Designing a minibinder for a Leuconostoc ArpU family regulator

This site on an ArpU family transcriptional regulator from Leuconostoc mixes hydrophobic side chains, charges of both signs and exposed loop backbone. A binder has to cover the greasy parts while giving partners to any polar groups it shields from water. All structures and binding outcomes here are computed, not measured.

Target sequence: MQIVTYDIDKKEVKHFLQQLPKIAIVAHINLANQQLSSRTLSDMPVNSNNRNTTLDMLDRTMEARNVISRVIEALEHMPHDSYKNIIKLRYLYELSYENIGDQLAISSRHVIRLIQDKALKKFALAYGMFD

Starting 66-residue minibinder: SEELEELIEQFVLRAGKTLKKLIKISDRKGRAVVREIAEELAAQFPDYAVGFGNLIDLIDKIDAAE

Modelled complex:
Amino acid sequence: MQIVTYDIDKKEVKHFLQQLPKIAIVAHINLANQQLSSRTLSDMPVNSNNRNTTLDMLDRTMEARNVISRVIEALEHMPHDSYKNIIKLRYLYELSYENIGDQLAISSRHVIRLIQDKALKKFALAYGMFD
Amino acid sequence: SEELEELIEQFVLRAGKTLKKLIKISDRKGRAVVREIAEELAAQFPDYAVGFGNLIDLIDKIDAAE
Repeated sequence: MQIVTYDIDKKEVKHFLQQLPKIAIVAHINLANQQLSSRTLSDMPVNSNNRNTTLDMLDRTMEARNVISRVIEALEHMPHDSYKNIIKLRYLYELSYENIGDQLAISSRHVIRLIQDKALKKFALAYGMFD
Repeated sequence: SEELEELIEQFVLRAGKTLKKLIKISDRKGRAVVREIAEELAAQFPDYAVGFGNLIDLIDKIDAAE
């Protein structure tokens, strides 16, 4: 019996994660907030009374918030602290590979390998990027 | 173990891809069946519940658009 092994489109996962800072701006969420959690996001008030907000802008804000909330919850469910921490440092806190390496006491080349070989796949499964 | 983790990951990926495909080609009745399966998988595999929940959200969007 031959078993088909499915793989994750890592280029698509990386592209999605690279959009998080832009999505967070639309959501009015500070990704650098180290107290950010699924609980704190669920408690955030809806700013429906902003006089500069159209119905379309409110809808975009709420969809952006839902995306960020699901990303944070997926990270919280990842079982390996090292992979979730590398994803957070790179894509939420926007640290360079060199700064991440300094913080983790490994080379920047090793950081790149961990992201490419493991962290992207682990995140994609937790978040449900089944394309 | 690492071997078990890899088997679970392959199952989750295969199941997720299959369910997403079924959502896209099915009618409302078929999507209701997929919803039940996704809910059961989310309960059985809590580490992957967000991912299966995103499939349920996709079903809701398609159902609302019909």

Each step edits the parent sequence, meaning the best binder so far. Edited residues always belong to the binder, and target residues are identified as such.

The first step makes E5D and L13A in helix 1. Glu5 hydrogen-bonds to target His80 and pairs with target Lys122, while Leu13 rests against target Tyr6, Asp7, Ile8 and Leu125. Does the variant bind more tightly or more loosely?

Prediction: More loosely, so the parent sequence stays. Asp5 loses the salt bridge, and Ala13 reaches only target Tyr6. Both side chains may be too short.

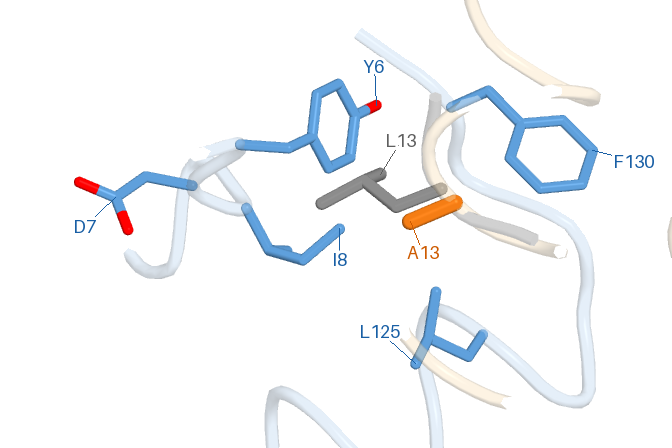
L13A beside target Tyr6, Asp7, Ile8 and Leu125, with the old side chain gray, the new one orange and the target blue. Only one of the repeated predictions is pictured each time, with dashes for its possible hydrogen bonds; the text follows the consensus of the predictions, so the two can differ.

Next come Q10A and G16W. Gln10 hydrogen-bonds to the backbone of target Tyr6, and Gly16 grazes target Phe130. Is this a gain or a loss for binding?

Prediction: Seemingly a large loss. Ala10 gives up the hydrogen bond. Trp16 meets target Gly128 and Phe130, but binder Val12 and Leu55 lose that phenylalanine, suggesting that the bulky indole disrupts existing packing.

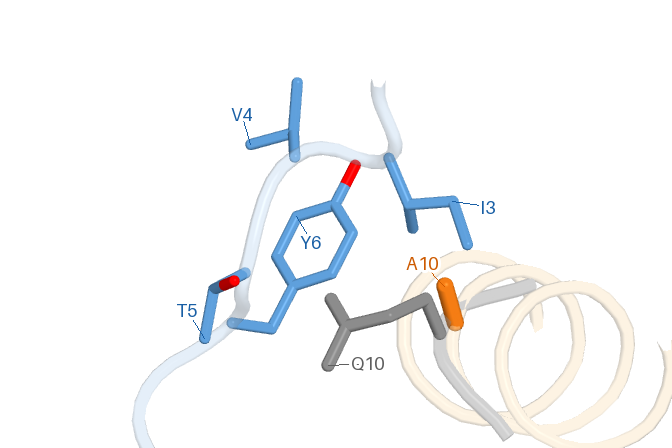
Q10A near target Ile3, Val4, Thr5 and Tyr6.

Val12 lies against target Phe130, and Asp57 in helix 3 forms a salt bridge with target Arg70. Do V12M and D57R render the binder less effective?

Prediction: No, about equally effective, and neither edit is kept. Met12 only brushes target Phe130, and Arg57 sits against target Arg70 despite their like charges. The original salt bridge appears dispensable.

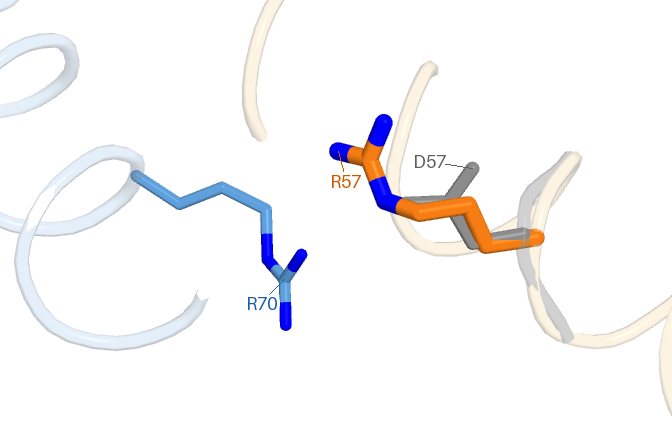
D57R beside target Arg70.

Glu9 in helix 1 pairs with target Lys122 and touches target Leu125, while Val12 meets target Phe130. What do E9Y and V12I do to binding?

Prediction: They greatly impair it. Tyr9 hydrogen-bonds to target Asp7, and Ile12 shifts to target Leu125. These contacts probably cannot repay the lost charge pairing.

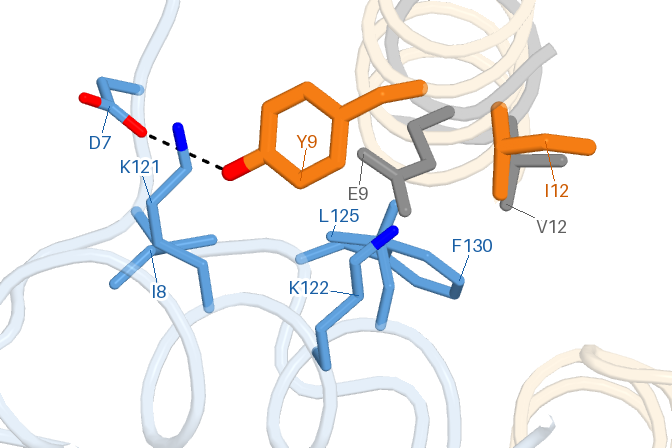
E9Y and V12I among target Asp7, Lys122, Leu125 and Phe130.

Consider Q10N and D47H. Gln10 bonds to the backbone of target Tyr6, and Asp47, in a binder loop, skims target His77, Pro79 and Ala126. Worth it?

Prediction: Probably, yes. A gain is expected, and both edits enter the parent sequence. His47 hydrogen-bonds to the backbone of target His77 and leans on target Pro79. Asn10 makes little contact here, so the histidine is the likelier contributor.

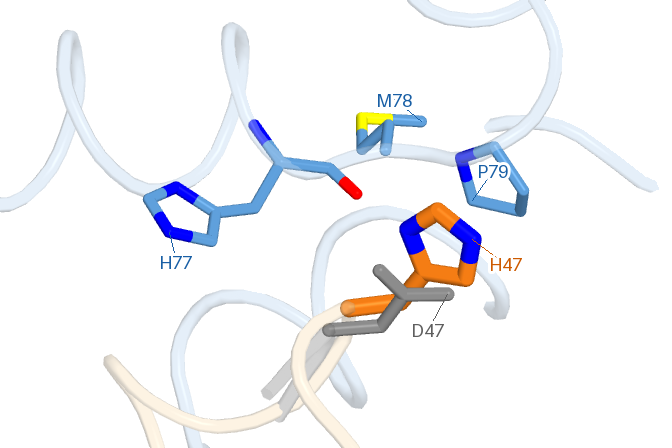
D47H near target His77, Met78 and Pro79.

Now take E9I and V50W. Glu9 pairs with target Lys122, and Val50 in helix 3 fits against target Arg70, Glu73 and Ala74. Does the variant bind less or more avidly?

Prediction: Far less avidly. No reliable bound arrangement emerges, so contacts cannot explain the result. Lost charge and an oversized ring are both plausible causes.

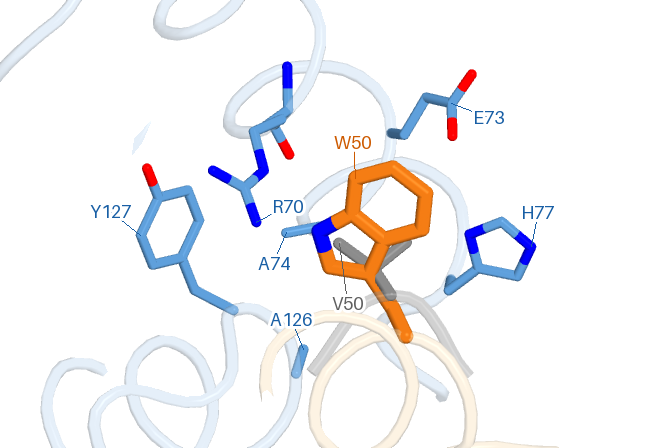
V50W near target Arg70, Glu73 and Ala74.

E5R and V12N replace Glu5, the partner of target His80 and Lys122, and Val12, which touches target Phe130. Is binding tighter or looser?

Prediction: Much looser, and the binder cannot be placed with confidence. Arginine may repel the target lysine, while polar asparagine may suit the hydrophobic patch poorly.

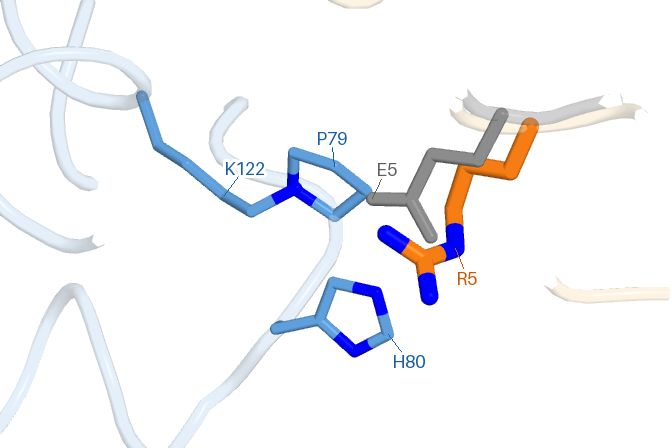
E5R near target Pro79, His80 and Lys122.

E5Q and E9I neutralize the binder glutamates that share target Lys122. Would you call that a gain or a loss?

Prediction: Seemingly a heavy loss, with no trustworthy complex to inspect. Glutamine roughly preserves the shape of glutamate, which hints that charge matters, although isoleucine changes shape too.

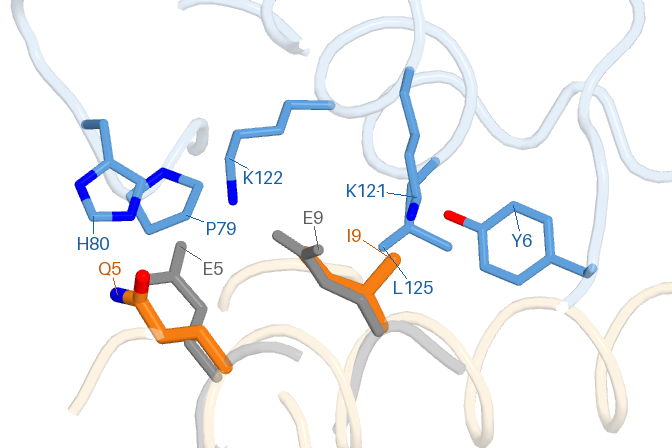
E9I and E5Q among target His80, Lys122 and Leu125.

E5L and E9D alter the same pair, where Glu5 also contacts target His80 and Glu9 touches target Leu125. Is the binder less effective?

Prediction: Yes, far less effective. Asp9 keeps the salt bridge and packing, whereas Leu5 scarcely reaches target His80 and cannot pair with the lysine. That points toward the loss of Glu5.

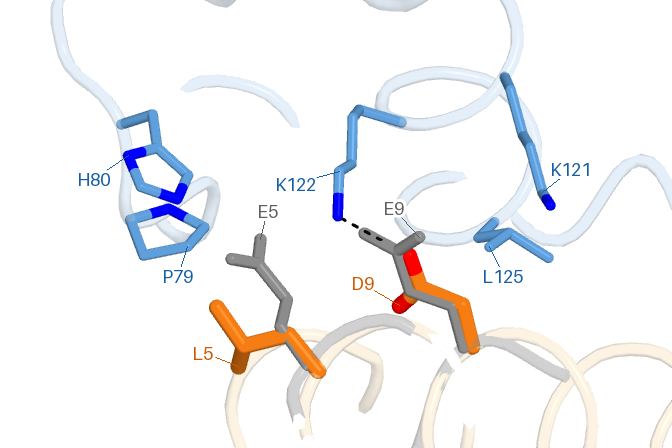
E9D and E5L beside target His80, Lys122 and Leu125.

Leu13 nestles among target Tyr6, Asp7, Ile8 and Leu125, and Gly51 in helix 3 bonds backbone to backbone with target Ala126. What do L13Y and G51A do to binding?

Prediction: They enhance it, and both are carried forward. Tyr13 reaches target Phe130 and hydrogen-bonds to the backbone of target Asp7. Ala51 keeps its backbone bond and also meets target Phe130. Fuller packing around that ring may explain the gain.

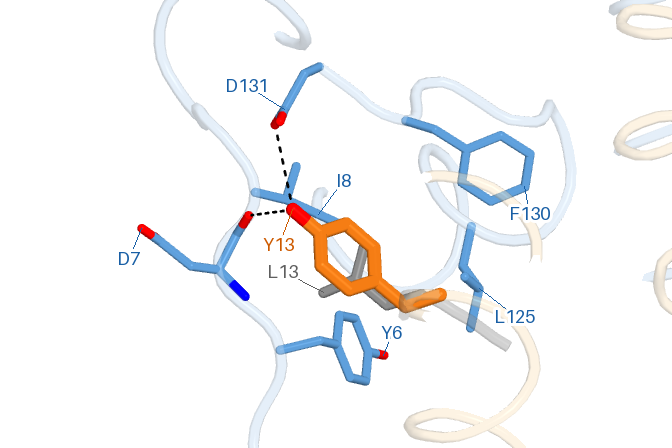
L13Y among target Tyr6, Asp7, Ile8, Leu125 and Phe130.

In helix 3, Ala49 hardly reaches target His77, while Asn54 hydrogen-bonds to target Arg70 and the backbone of target Tyr127. Are A49V and N54Q worth making?

Prediction: Probably, yes. Computed binding improves, and both join the parent sequence. Val49 settles against target His77, and Gln54 keeps the hydrogen bonds while packing against both partners. Slightly larger side chains seem to fill spare room.

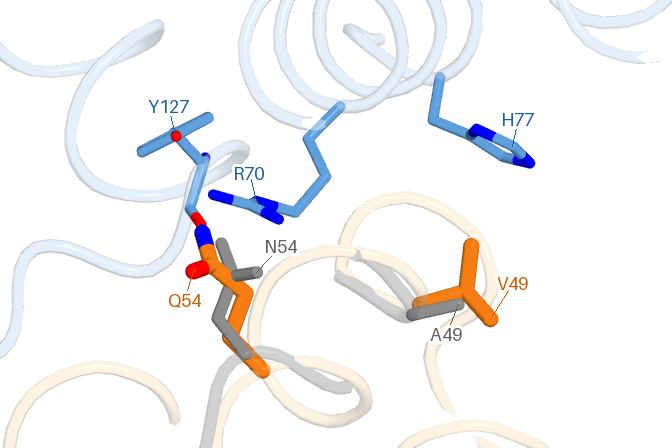
N54Q and A49V beside target Arg70, His77 and Tyr127.

The next step makes L7K and H47D. Leu7 in helix 1 has no lasting target contact, while His47 engages target His77 and Pro79. Does the variant bind less or more avidly?

Prediction: Far less avidly. The binder shifts, Asp47 finds no stable partner, and Lys7 only grazes target Asn52, Leu55 and Asp56. His47 may anchor the loop, though replacing Leu7 could also disturb the binder's fold.

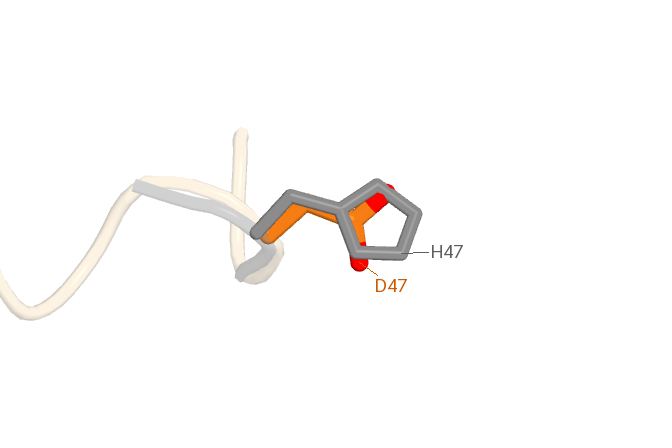
H47D with the old binder laid onto the new pose, and no target residue close enough to draw.

Tyr13 now packs in the hydrophobic patch and bonds to the backbones of target Asp7 and Asp131. Leu55 in helix 3 touches target Phe130. Do Y13F and L55M tighten or loosen binding?

Prediction: Neither; modelled binding is about the same, and the parent sequence stays. Phe13 retains the packing without the hydrogen bonds, and Met55 still meets target Phe130. The ring apparently matters more than its hydroxyl.

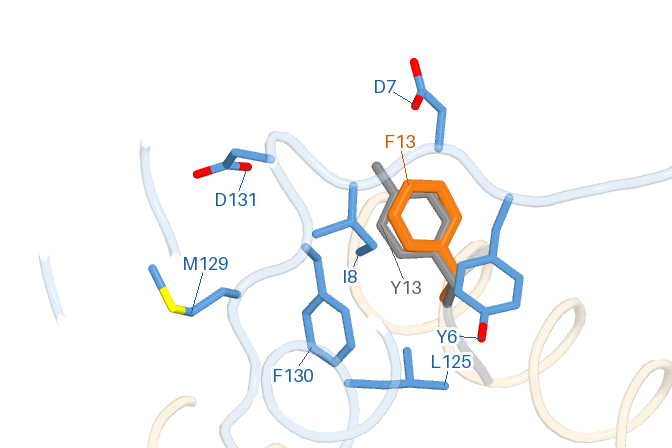
Y13F among target Tyr6, Asp7, Leu125, Phe130 and Asp131.

In the current parent sequence, Asn10 bonds to the backbone of target Tyr6, and Val50 rests on target Glu73 and Ala74. Are N10T and V50N a gain or a loss?

Prediction: Seemingly a loss. Thr10 trades its hydrogen bond for packing against target Thr5 and Tyr6. Asn50 makes only glancing contacts, and binder Ala51 and Gln54 lose their bonds to target Ala126 and Arg70, respectively. A polar residue here may unseat helix 3.

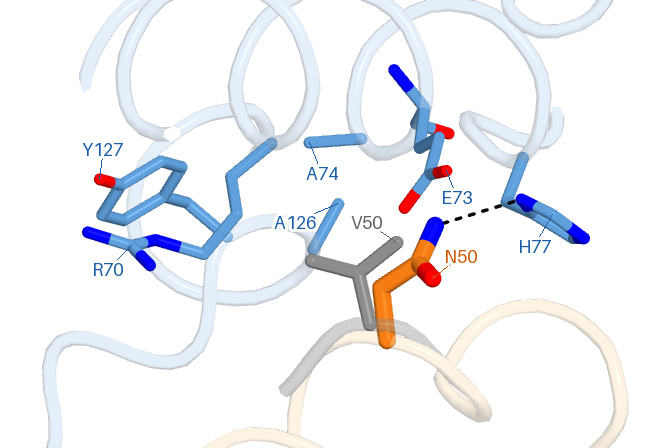
V50N near target Glu73, Ala74, His77, Ala126 and Tyr127.

Tyr13 spans target Tyr6, Ile8, Leu125 and Phe130, and His47 holds target His77 and Pro79. Do Y13R and H47M make the binder less effective?

Prediction: Yes, less effective. Arg13 retains only target Tyr6 and Leu125, while Met47 touches target Pro79 but lacks the hydrogen bond. Either change could account for the decline.

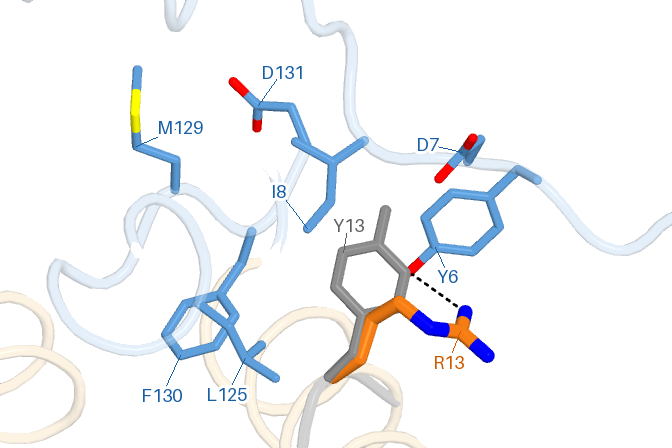
Y13R among target Tyr6, Ile8, Leu125 and Phe130.

Glu5 still engages target His80 and Lys122, and Leu55 lies on target Phe130. How do E5R and L55I affect binding?

Prediction: They severely impair it, leaving the binder's placement uncertain. Charge reversal beside the target lysine is again a likely cause, though an effect of isoleucine cannot be excluded.

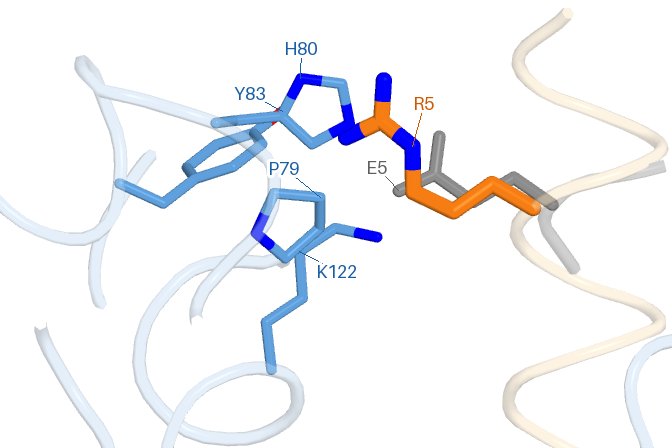
E5R near target His80, Tyr83 and Lys122, with the variant laid onto the earlier design's pose.

Consider Y13I and Q54M. Tyr13 covers the patch that includes target Phe130, and Gln54 hydrogen-bonds to target Arg70 and the backbone of target Tyr127. Worth it?

Prediction: Probably not; binding is expected to fall. Ile13 loses target Phe130 and the bonds to target backbone, and Met54 merely rests against target Arg70. These side chains seem unable to replace the ring's reach and the amide's hydrogen bonds.

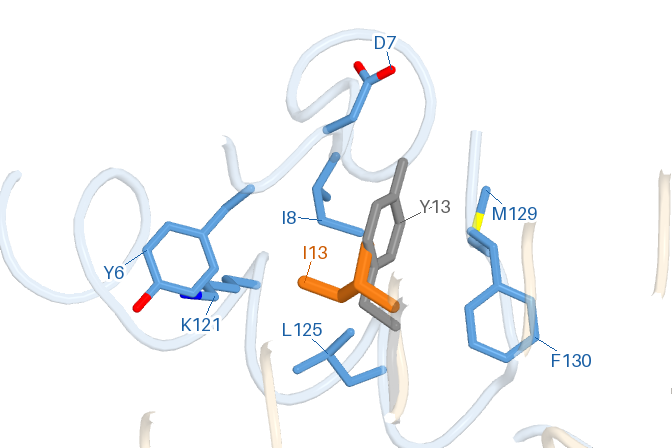
Y13I among target Tyr6, Ile8, Leu125 and Phe130.

The best design carries Q10N, L13Y, D47H, A49V, G51A and N54Q. It has a confidently modelled interface and is predicted to bind far better than the start.

Final sequence: SEELEELIENFVYRAGKTLKKLIKISDRKGRAVVREIAEELAAQFPHYVVAFGQLIDLIDKIDAAE

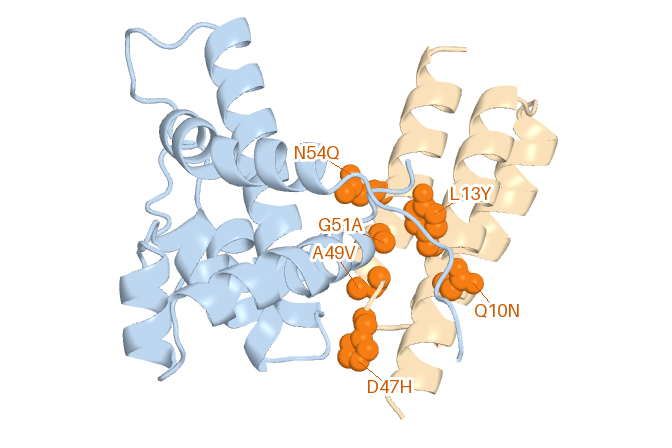
The final complex, with the target pale blue, the binder pale orange and side chains that differ from the start as orange spheres.

On binder helix 1, the predictions favor glutamates at positions 5 and 9 facing target Lys122, with Glu5 also reaching target His80. They favor an aromatic ring at 13, tyrosine or phenylalanine, across target Tyr6, Ile8, Leu125 and Phe130, and an amide at 10 for the nearby target backbone. In the binder loop, histidine at 47 suits target His77 and Pro79. Helix 3 does best with compact hydrophobic residues at 49 to 51, glutamine at 54 for target Arg70 and Tyr127, and leucine or methionine at 55.

Because the edits come in pairs, each single-position preference is an inference. The designs predicted to fare worse remove or reverse the charges at binder positions 5 and 9, give up the ring at 13 or the histidine at 47, put tryptophan at 16 or 50, or make position 50 polar.